Editing an antibody Fv against small ribosomal subunit protein bS20

The Fv covered a largely helical surface of bS20, including a short loop between two helices. Lysines and arginines were plentiful there, interspersed with hydrophobic and uncharged polar side chains.

Target sequence: MANIKSQIKRIRTNERRRLRNQSVKSSLRTAIRGFREAVDAGDKDKASELLHATSRKLDKAASKGVIHPNQAANKKSALALALNKL

Starting Fv: VH: QVQLQQSGPRLVRPSQTLSLTCAISGDSIDKIWTFWSWIRQSPSRGLEWLGRTDTYPPPRNDYAVSVKSRITVNPDTSRNQFTLQLNSVTPEDTALYYCARAELRPGLLFSEVFEYWGQGTLVTVSS VL: QSALTQPASVSGSPGQSITISCTGTSSDARYDFEVNWYQQHPDKAPKVLLYEDTKRPSGVSSRFSGSKSGNTASLTISGLQAEDQADYHCSSDGGDEPTVFGGGTKLTVL

Backbone model:
């Protein structure tokens, strides 16, 4: 049975990791929203620029263990496909 | 109003190909930010995602690992519909089959959200 | 998430609150995930109840709420009503696949 000090450390570590993951996910959502707005506006140059930046954030999130590498790869592919439809 | 209308045979013999069609009204199969999917349901396995298609050339199709050797999902932009073909069926492929539209909304990063479903087609695989 | 585990059944009485869990496998526990919830009445297609863990589409009652702790997402139904008797499914990204569903939970209203 873990003692009280060990339980407090585990709770604190889990909470800090969860807050970091939420921040990374929020940053990803903002980047994807900006890209989608550029695509919806038909601004291919802006969308292309935002695709590059968003792809880098997806790769970084995967390297940090926030998302699975396959999630990053699949999302990048879907965003690139949307750009090509412009 | 978006509607997905399914059609296809309800009885298929073992070793044959199961083929279903999903016709789309109130929306275009070319709609950006969407994926067109097939999902089946059985008492033993519940809801099971089978695959999806995007119509943009080159087409992107993703298939469930459990069926990827036997499945094809094909868009038909001229008819605004998409099909499921599942080869070499067995009685374990007996299920209620649905087509569905997933919309990728702003902020939705990691999973599909299926907001529109076809009416379902119960397909029995039996001799 | 390569698999999602739900209880096979839950039950409650009118007016009570109940919670349905959806747990990812331990092999995927290090990755964050987002869960969607569907309600399915007999002989009908599933209907989106929640997405992105907690968000309700237009027209879904605030009696339905979602939460997530670690690798377990939860759907809570407050003020349980007879029409809530249905099957409930969770779904998430499957890692190798865009979507996996949980096994489903049958809710019985007593």
């Amino acid at each position: 049975m873990a003692n009280i000090k060990s339980q407090i450390k585990r709770i604190r570590t889990n909470e800090r990791r969860r807050l970091r993951n939420q921040s990374v996910k929020s940053s990803l959502r903002t980047a994807i929203r900006g890209f989608r707005e550029a695509v919806d506006a038909g601004d291919k140059d802006k969308a292309s620029e935002l695709l590059h930046a968003t792809s880098r954030k997806l790769d970084k999130a995967a390297s940090k263990g926030v998302i699975h590498p396959n999630q990053a790869a699949n999302k990048k592919s879907a965003l690139a496909l949307a750009l090509n439809k412009l | 109003q978006v509607q997905l209308q399914q059609s296809g045979p309800r009885l298929v013999r073992p070793s044959q190909t199961l083929s279903l069609t999903c016709a789309i009204s109130g929306d275009s199969i070319d709609k950006i930010w969407t994926f067109w999917s097939w999902i089946r349901q059985s008492p033993s396995r519940g809801l099971e995602w089978l695959g999806r298609t995007d119509t943009y050339p080159p087409p992107r199709n993703d298939y469930a690992v459990s069926v990827k050797s036997r499945i094809t999902v094909n868009p038909d932009t001229s008819r605004n519909q998409f099909t499921l073909q599942l080869n070499s069926v067995t009685p374990e492929d007996t299920a209620l089959y649905y087509c569905a539209r997933a919309e990728l909304r702003p902020g939705l990063l990691f999973s599909e959200v299926f907001e529109y479903w076809g009416q379902g087609t119960l397909v029995t695989v039996s001799s | 998430q390569s698999a999602l585990t739900q209880p096979a059944s839950v039950s409650g009485s009118p007016g009570q609150s109940i919670t349905i869990s959806c747990t990812g496998t331990s092999s995927d526990a290090r990755y964050d995930f987002e869960v969607n919830w569907y309600q399915q009445h007999p002989d009908k297609a599933p209907k989106v109840l929640l997405y992105e863990d907690t968000k309700r589409p237009s027209g879904v009652s605030s009696r339905f709420s979602g939460s997530k702790s670690g690798n377990t997402a939860s759907l809570t139904i407050s003020g349980l009503q007879a029409e809530d008797q249905a099957d409930y499914h969770c779904s998430s990204d499957g890692g190798d696949e865009p979507t996996v569903f949980g096994g489903g939970t049958k809710l019985t209203v007593l």

All structures and binding effects described here were computed by a structure prediction model, and none was measured in a laboratory. Numbering runs sequentially along each chain rather than following an antibody scheme. Binder residues are marked VH or VL, and unmarked residues belong to the target. Each variant was compared with the parent sequence, meaning the best design up to that point.

1. VH Phe110Ile was predicted to be neutral. In CDR-H3, the phenylalanine had rested against Lys25, Ile67 and Gln71. The isoleucine could not be placed reliably, so the contacts offered no explanation. The parent sequence was kept.

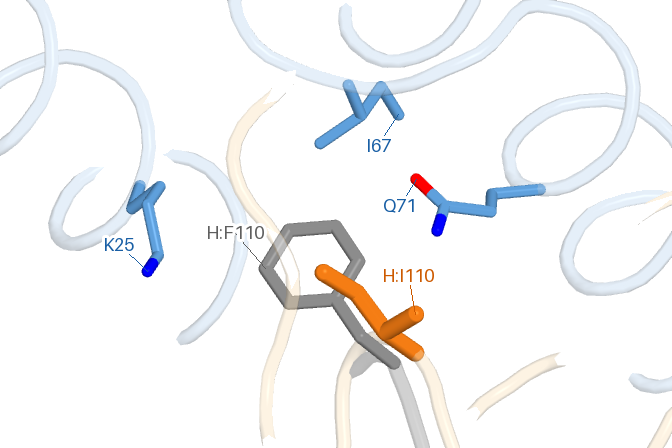
VH Phe110Ile near Lys25, Ile67 and Gln71, with the old side chain gray, the new one orange and target residues blue. Only one of the repeated predictions is pictured each time, with dashes for its possible hydrogen bonds; the text counts only contacts that most of the models share.

2. With VH Leu104Trp/VL Asp93Tyr, the modelled interface improved. The CDR-H3 tryptophan kept the leucine's backbone hydrogen bond to Arg36 and added packing against Ile32, Arg36, Lys75 and Leu79. In CDR-L3, the aspartate had engaged only Gln71, whereas the tyrosine lay against His68, Asn70 and Gln71 and hydrogen-bonded to Asn74. Both aromatic side chains probably buried more surface, though their contributions were not separated here. Both edits were carried forward.

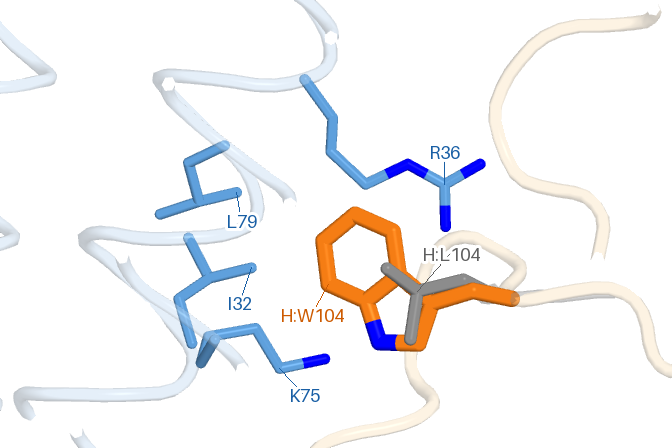
VH Leu104Trp with Ile32, Arg36, Lys75 and Leu79.

3. Predicted affinity decreased with VL Tyr31Trp. The CDR-L1 tyrosine had covered Gly65, Ile67, His68 and Pro69, while tryptophan reached only Ile67 and His68. The larger ring apparently followed the target loop less closely, and the edit was dropped.

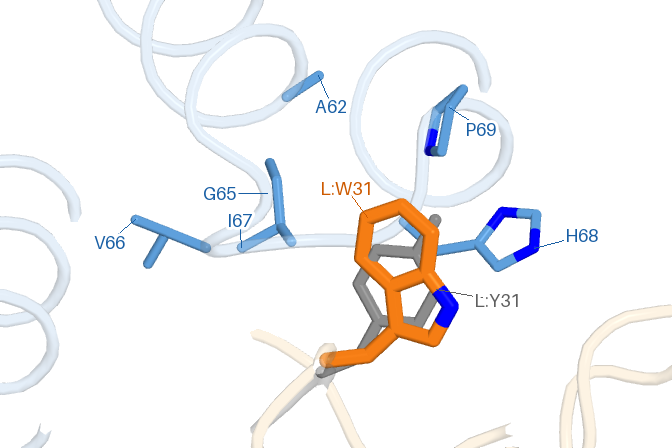
VL Tyr31Trp beside Ala62 and the target stretch from Gly65 to Pro69.

4. VH Trp104Tyr/VL Asp96Pro was predicted to be deleterious. The tyrosine gained a hydrogen bond to Lys75 but gave up packing against Ile32, Arg36 and Leu79. In CDR-L3, proline lost the aspartate's faint contact with Asn70. Reduced hydrophobic coverage or a constrained loop could have been responsible, and neither edit was kept.

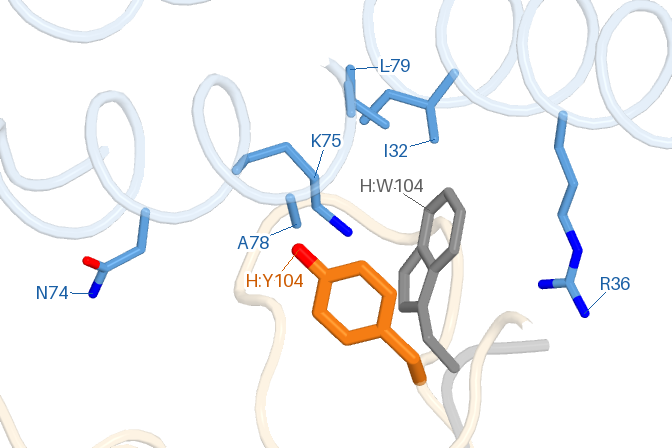
VH Trp104Tyr among Ile32, Arg36, Lys75 and Leu79.

5. The modelled interface deteriorated with VL Tyr31Ala/Tyr93Trp. Alanine made no stable contact with the target loop that the tyrosine had covered. Tryptophan at VL 93 retained His68 and Gln71 but lost Asn70 and the hydrogen bond to Asn74. Either edit could explain the result, and the parent sequence stood.

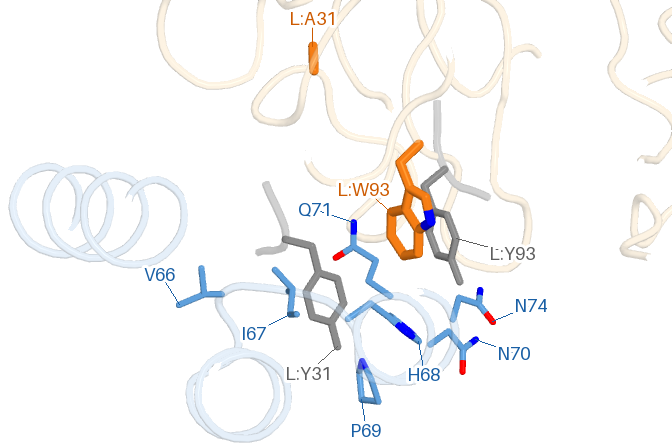
VL Tyr31Ala/Tyr93Trp with target residues Val66 to Gln71 and Asn74.

6. Predicted affinity increased with VH Ile32Asn/Arg105Pro. At VH 32 in CDR-H1, both side chains only grazed Val39 and Lys85, with asparagine also brushing Asp40. In CDR-H3, proline lost the arginine's backbone hydrogen bond to Arg36. Contacts elsewhere were both gained and lost, giving no clear explanation, although proline may have steadied the loop. Both edits entered the parent sequence.

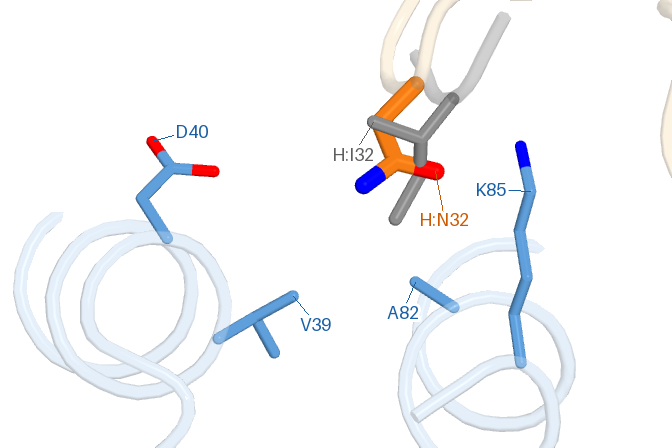
VH Ile32Asn near Val39, Asp40, Ala82 and Lys85.

7. VH Pro57Lys was predicted to be beneficial. Neither residue made lasting contact with the target from this CDR-H2 position. Nearby VH Arg60 gained a hydrogen bond to Ser77, while VH Trp33 lost Val39 and VL Glu34 lost its salt bridge to Arg29. Any benefit was presumably indirect, perhaps because removing proline let the loop adjust. The edit was retained.

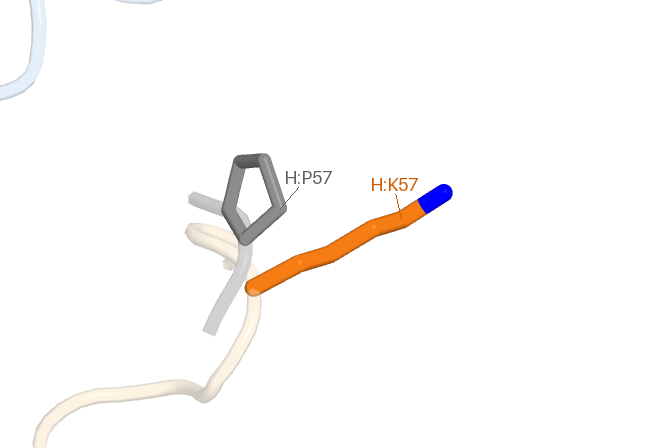
VH Pro57Lys, with no target residue near enough to be drawn.

8. With VL Tyr93Asp, predicted affinity decreased sharply. The restored aspartate packed against Gln71 and hydrogen-bonded to it, but lost the ring's contact with His68. This reversion isolated VL 93 and suggested that aromatic coverage there was worth more than the hydrogen bond. Tyrosine stayed in the parent sequence.

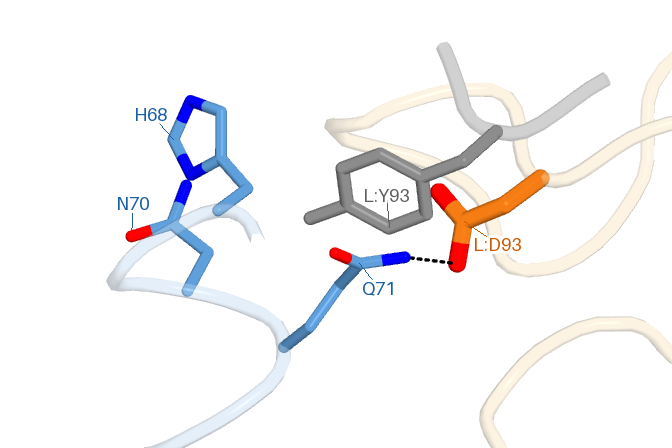
VL Tyr93Asp facing His68, Asn70 and Gln71.

9. VH Arg60Asn/Gly107Arg was predicted to be strongly deleterious. VH Arg60 had hydrogen-bonded to Ser77 and the Asn74 backbone while leaning on Leu81, whereas the shorter asparagine met only Ala78. In CDR-H3, replacing glycine reduced a backbone hydrogen bond with Arg29 to a glancing contact and brought like charges near each other. Both edits plausibly contributed, and both were discarded.

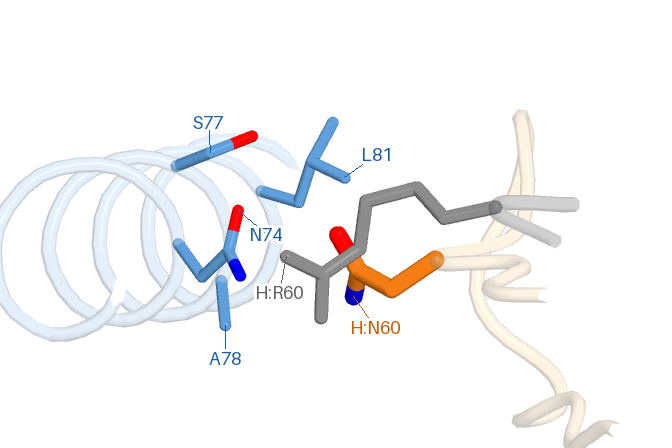
VH Arg60Asn with Asn74, Ser77, Ala78 and Leu81.

10. The modelled interface deteriorated markedly with VH Leu108Ser/VL Tyr93Asp. The CDR-H3 leucine had nestled against Arg29, Ile32 and Arg36, while serine made only a backbone hydrogen bond to Lys75. VL Asp93 again lacked the His68 contact. That reversion alone had caused a large predicted loss, so the serine could not be blamed on this evidence. Neither edit was kept.

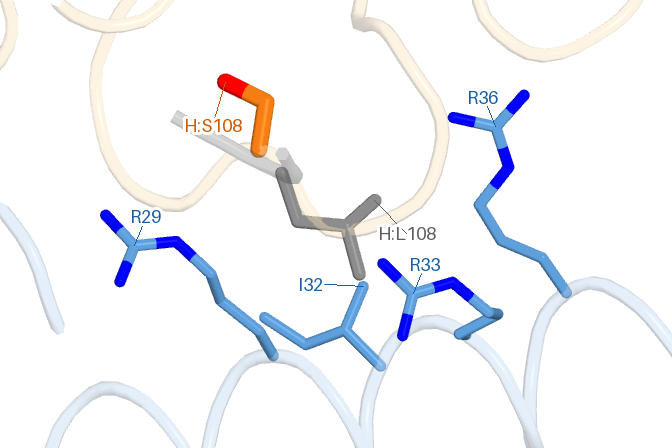
VH Leu108Ser beside Arg29, Ile32, Arg33 and Arg36.

11. Predicted affinity decreased greatly with VL Glu52Asp/Tyr93Val. The shorter acid in CDR-L2 preserved the salt bridge to Arg29, but valine lost His68 and scarcely reached Gln71. Removal of the ring seemed the likelier cause, although the edits were not tested separately. The parent sequence was unchanged.

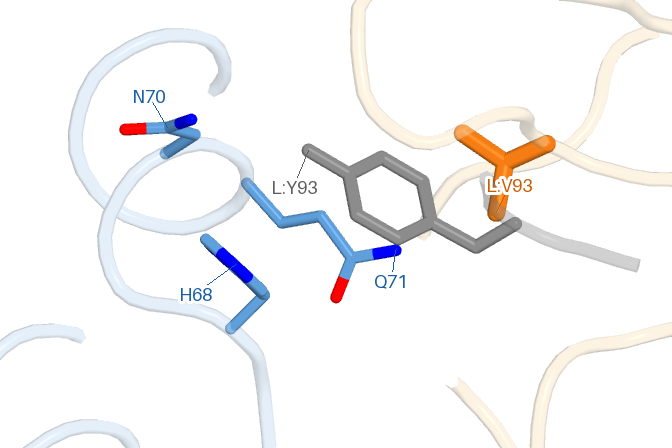
VL Tyr93Val with His68, Asn70 and Gln71.

12. VH Phe35Tyr/Arg60His was predicted to be deleterious. The CDR-H1 ring remained peripheral, skimming Ala78 instead of Asn74. Histidine kept the packing against Leu81 but lost the hydrogen bonds to Asn74 and Ser77, possibly for lack of reach. The pair was set aside.

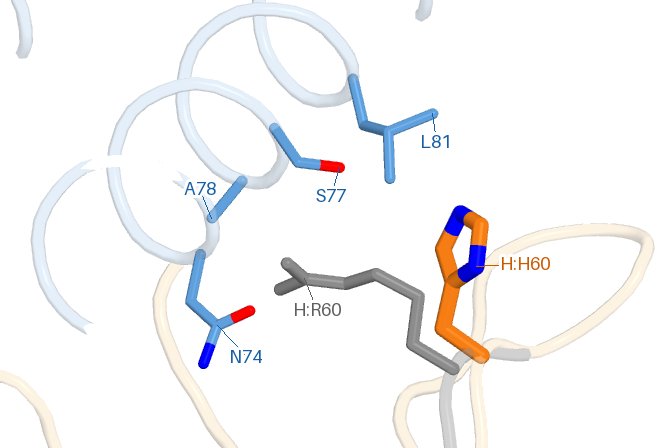
VH Arg60His near Asn74, Ser77, Ala78 and Leu81.

13. VH Leu108Ser/VL Thr99Ile left predicted affinity essentially unchanged. Serine surrendered the leucine's packing against Arg29, Ile32 and Arg36, keeping just a faint touch on Ile32. Neither residue at VL 99 engaged the target consistently. Neighbouring VH Leu109 gained packing against Lys25 and Leu28, which may have compensated. The edits were not carried forward.

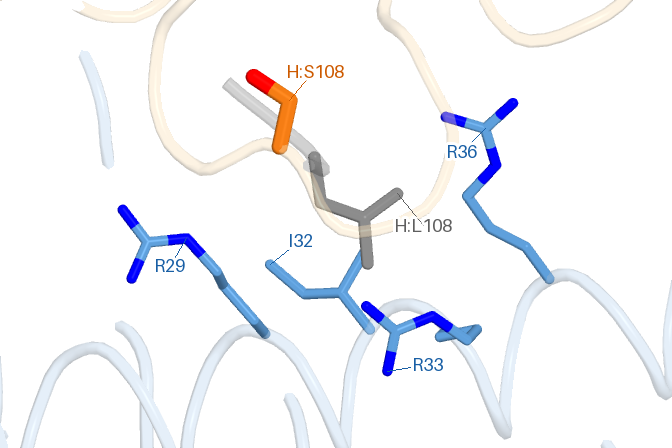
VH Leu108Ser with Arg29, Ile32, Arg33 and Arg36.

14. With VH Arg52His/Leu109Arg, the modelled interface deteriorated. Histidine in CDR-H2 lost a marginal contact with Asn74, while VH 109 kept its backbone hydrogen bond to Lys75. These small changes did not account for the result, though a new positive charge near Lys75 may have been unfavorable. Both edits were dropped.

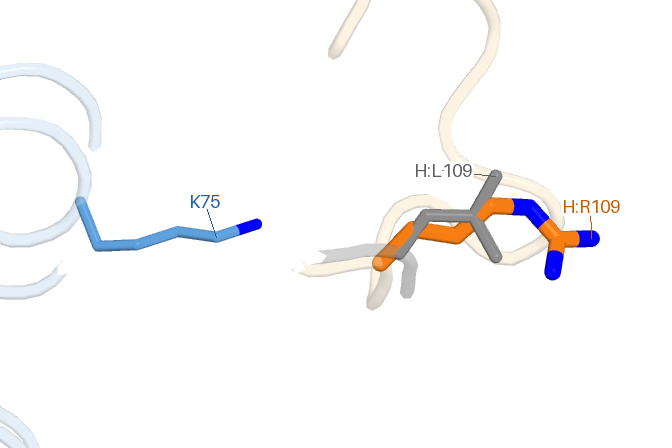
VH Leu109Arg next to Lys75.

15. Predicted affinity decreased with VH Arg60His alone. Histidine held none of the arginine's contacts with Asn74, Ser77 or Leu81, and VH Tyr56 also lost its packing against Leu81. This supported the inference that the site suits arginine's length and hydrogen-bond donors. The parent sequence was retained.

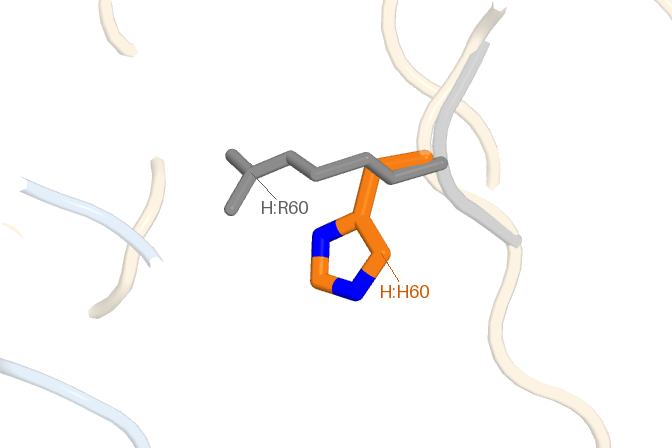
VH Arg60His, with the old binder overlaid on the new pose and no target residue near enough to be drawn.

The best design overall was variant 7, carrying VH Ile32Asn/Pro57Lys/Leu104Trp/Arg105Pro and VL Asp93Tyr. Its modelled interface was greatly improved over the start and was predicted with moderate confidence.

Final Fv: VH: QVQLQQSGPRLVRPSQTLSLTCAISGDSIDKNWTFWSWIRQSPSRGLEWLGRTDTYKPPRNDYAVSVKSRITVNPDTSRNQFTLQLNSVTPEDTALYYCARAEWPPGLLFSEVFEYWGQGTLVTVSS VL: QSALTQPASVSGSPGQSITISCTGTSSDARYDFEVNWYQQHPDKAPKVLLYEDTKRPSGVSSRFSGSKSGNTASLTISGLQAEDQADYHCSSYGGDEPTVFGGGTKLTVL

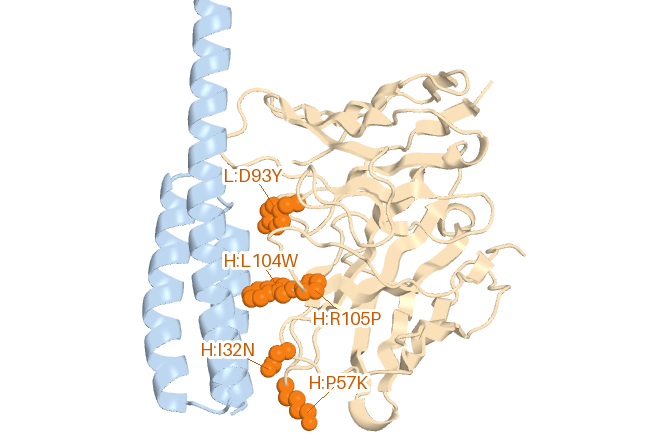
The whole final complex, with the target pale blue, the binder pale orange and side chains that differ from the start as orange spheres.

For this target, the predictions favored tyrosine at VL 93 against His68 and Gln71, tyrosine at VL 31 along the target loop, and arginine at VH 60 reaching Asn74 and Ser77. Single edits supported each preference. Tryptophan at VH 104, covering Ile32, Lys75 and Leu79, also appeared favorable, though it was only tested in paired edits. Lysine was preferred to proline at VH 57 without direct contact, and VH Asn32 and VH Pro105 were favored as a pair.

The modelled interface also drew on aromatic packing from VH Trp33, VH Tyr56 and VH Phe110, and on acidic VL side chains paired with Lys25 and Arg29. VH 108 and VH 110 each tolerated a substitution in a neutral variant. The predictions argued against small side chains at VL 93, shorter ones at VH 60, a bulkier ring at VL 31 and, more tentatively, new arginines in CDR-H3 facing this basic surface.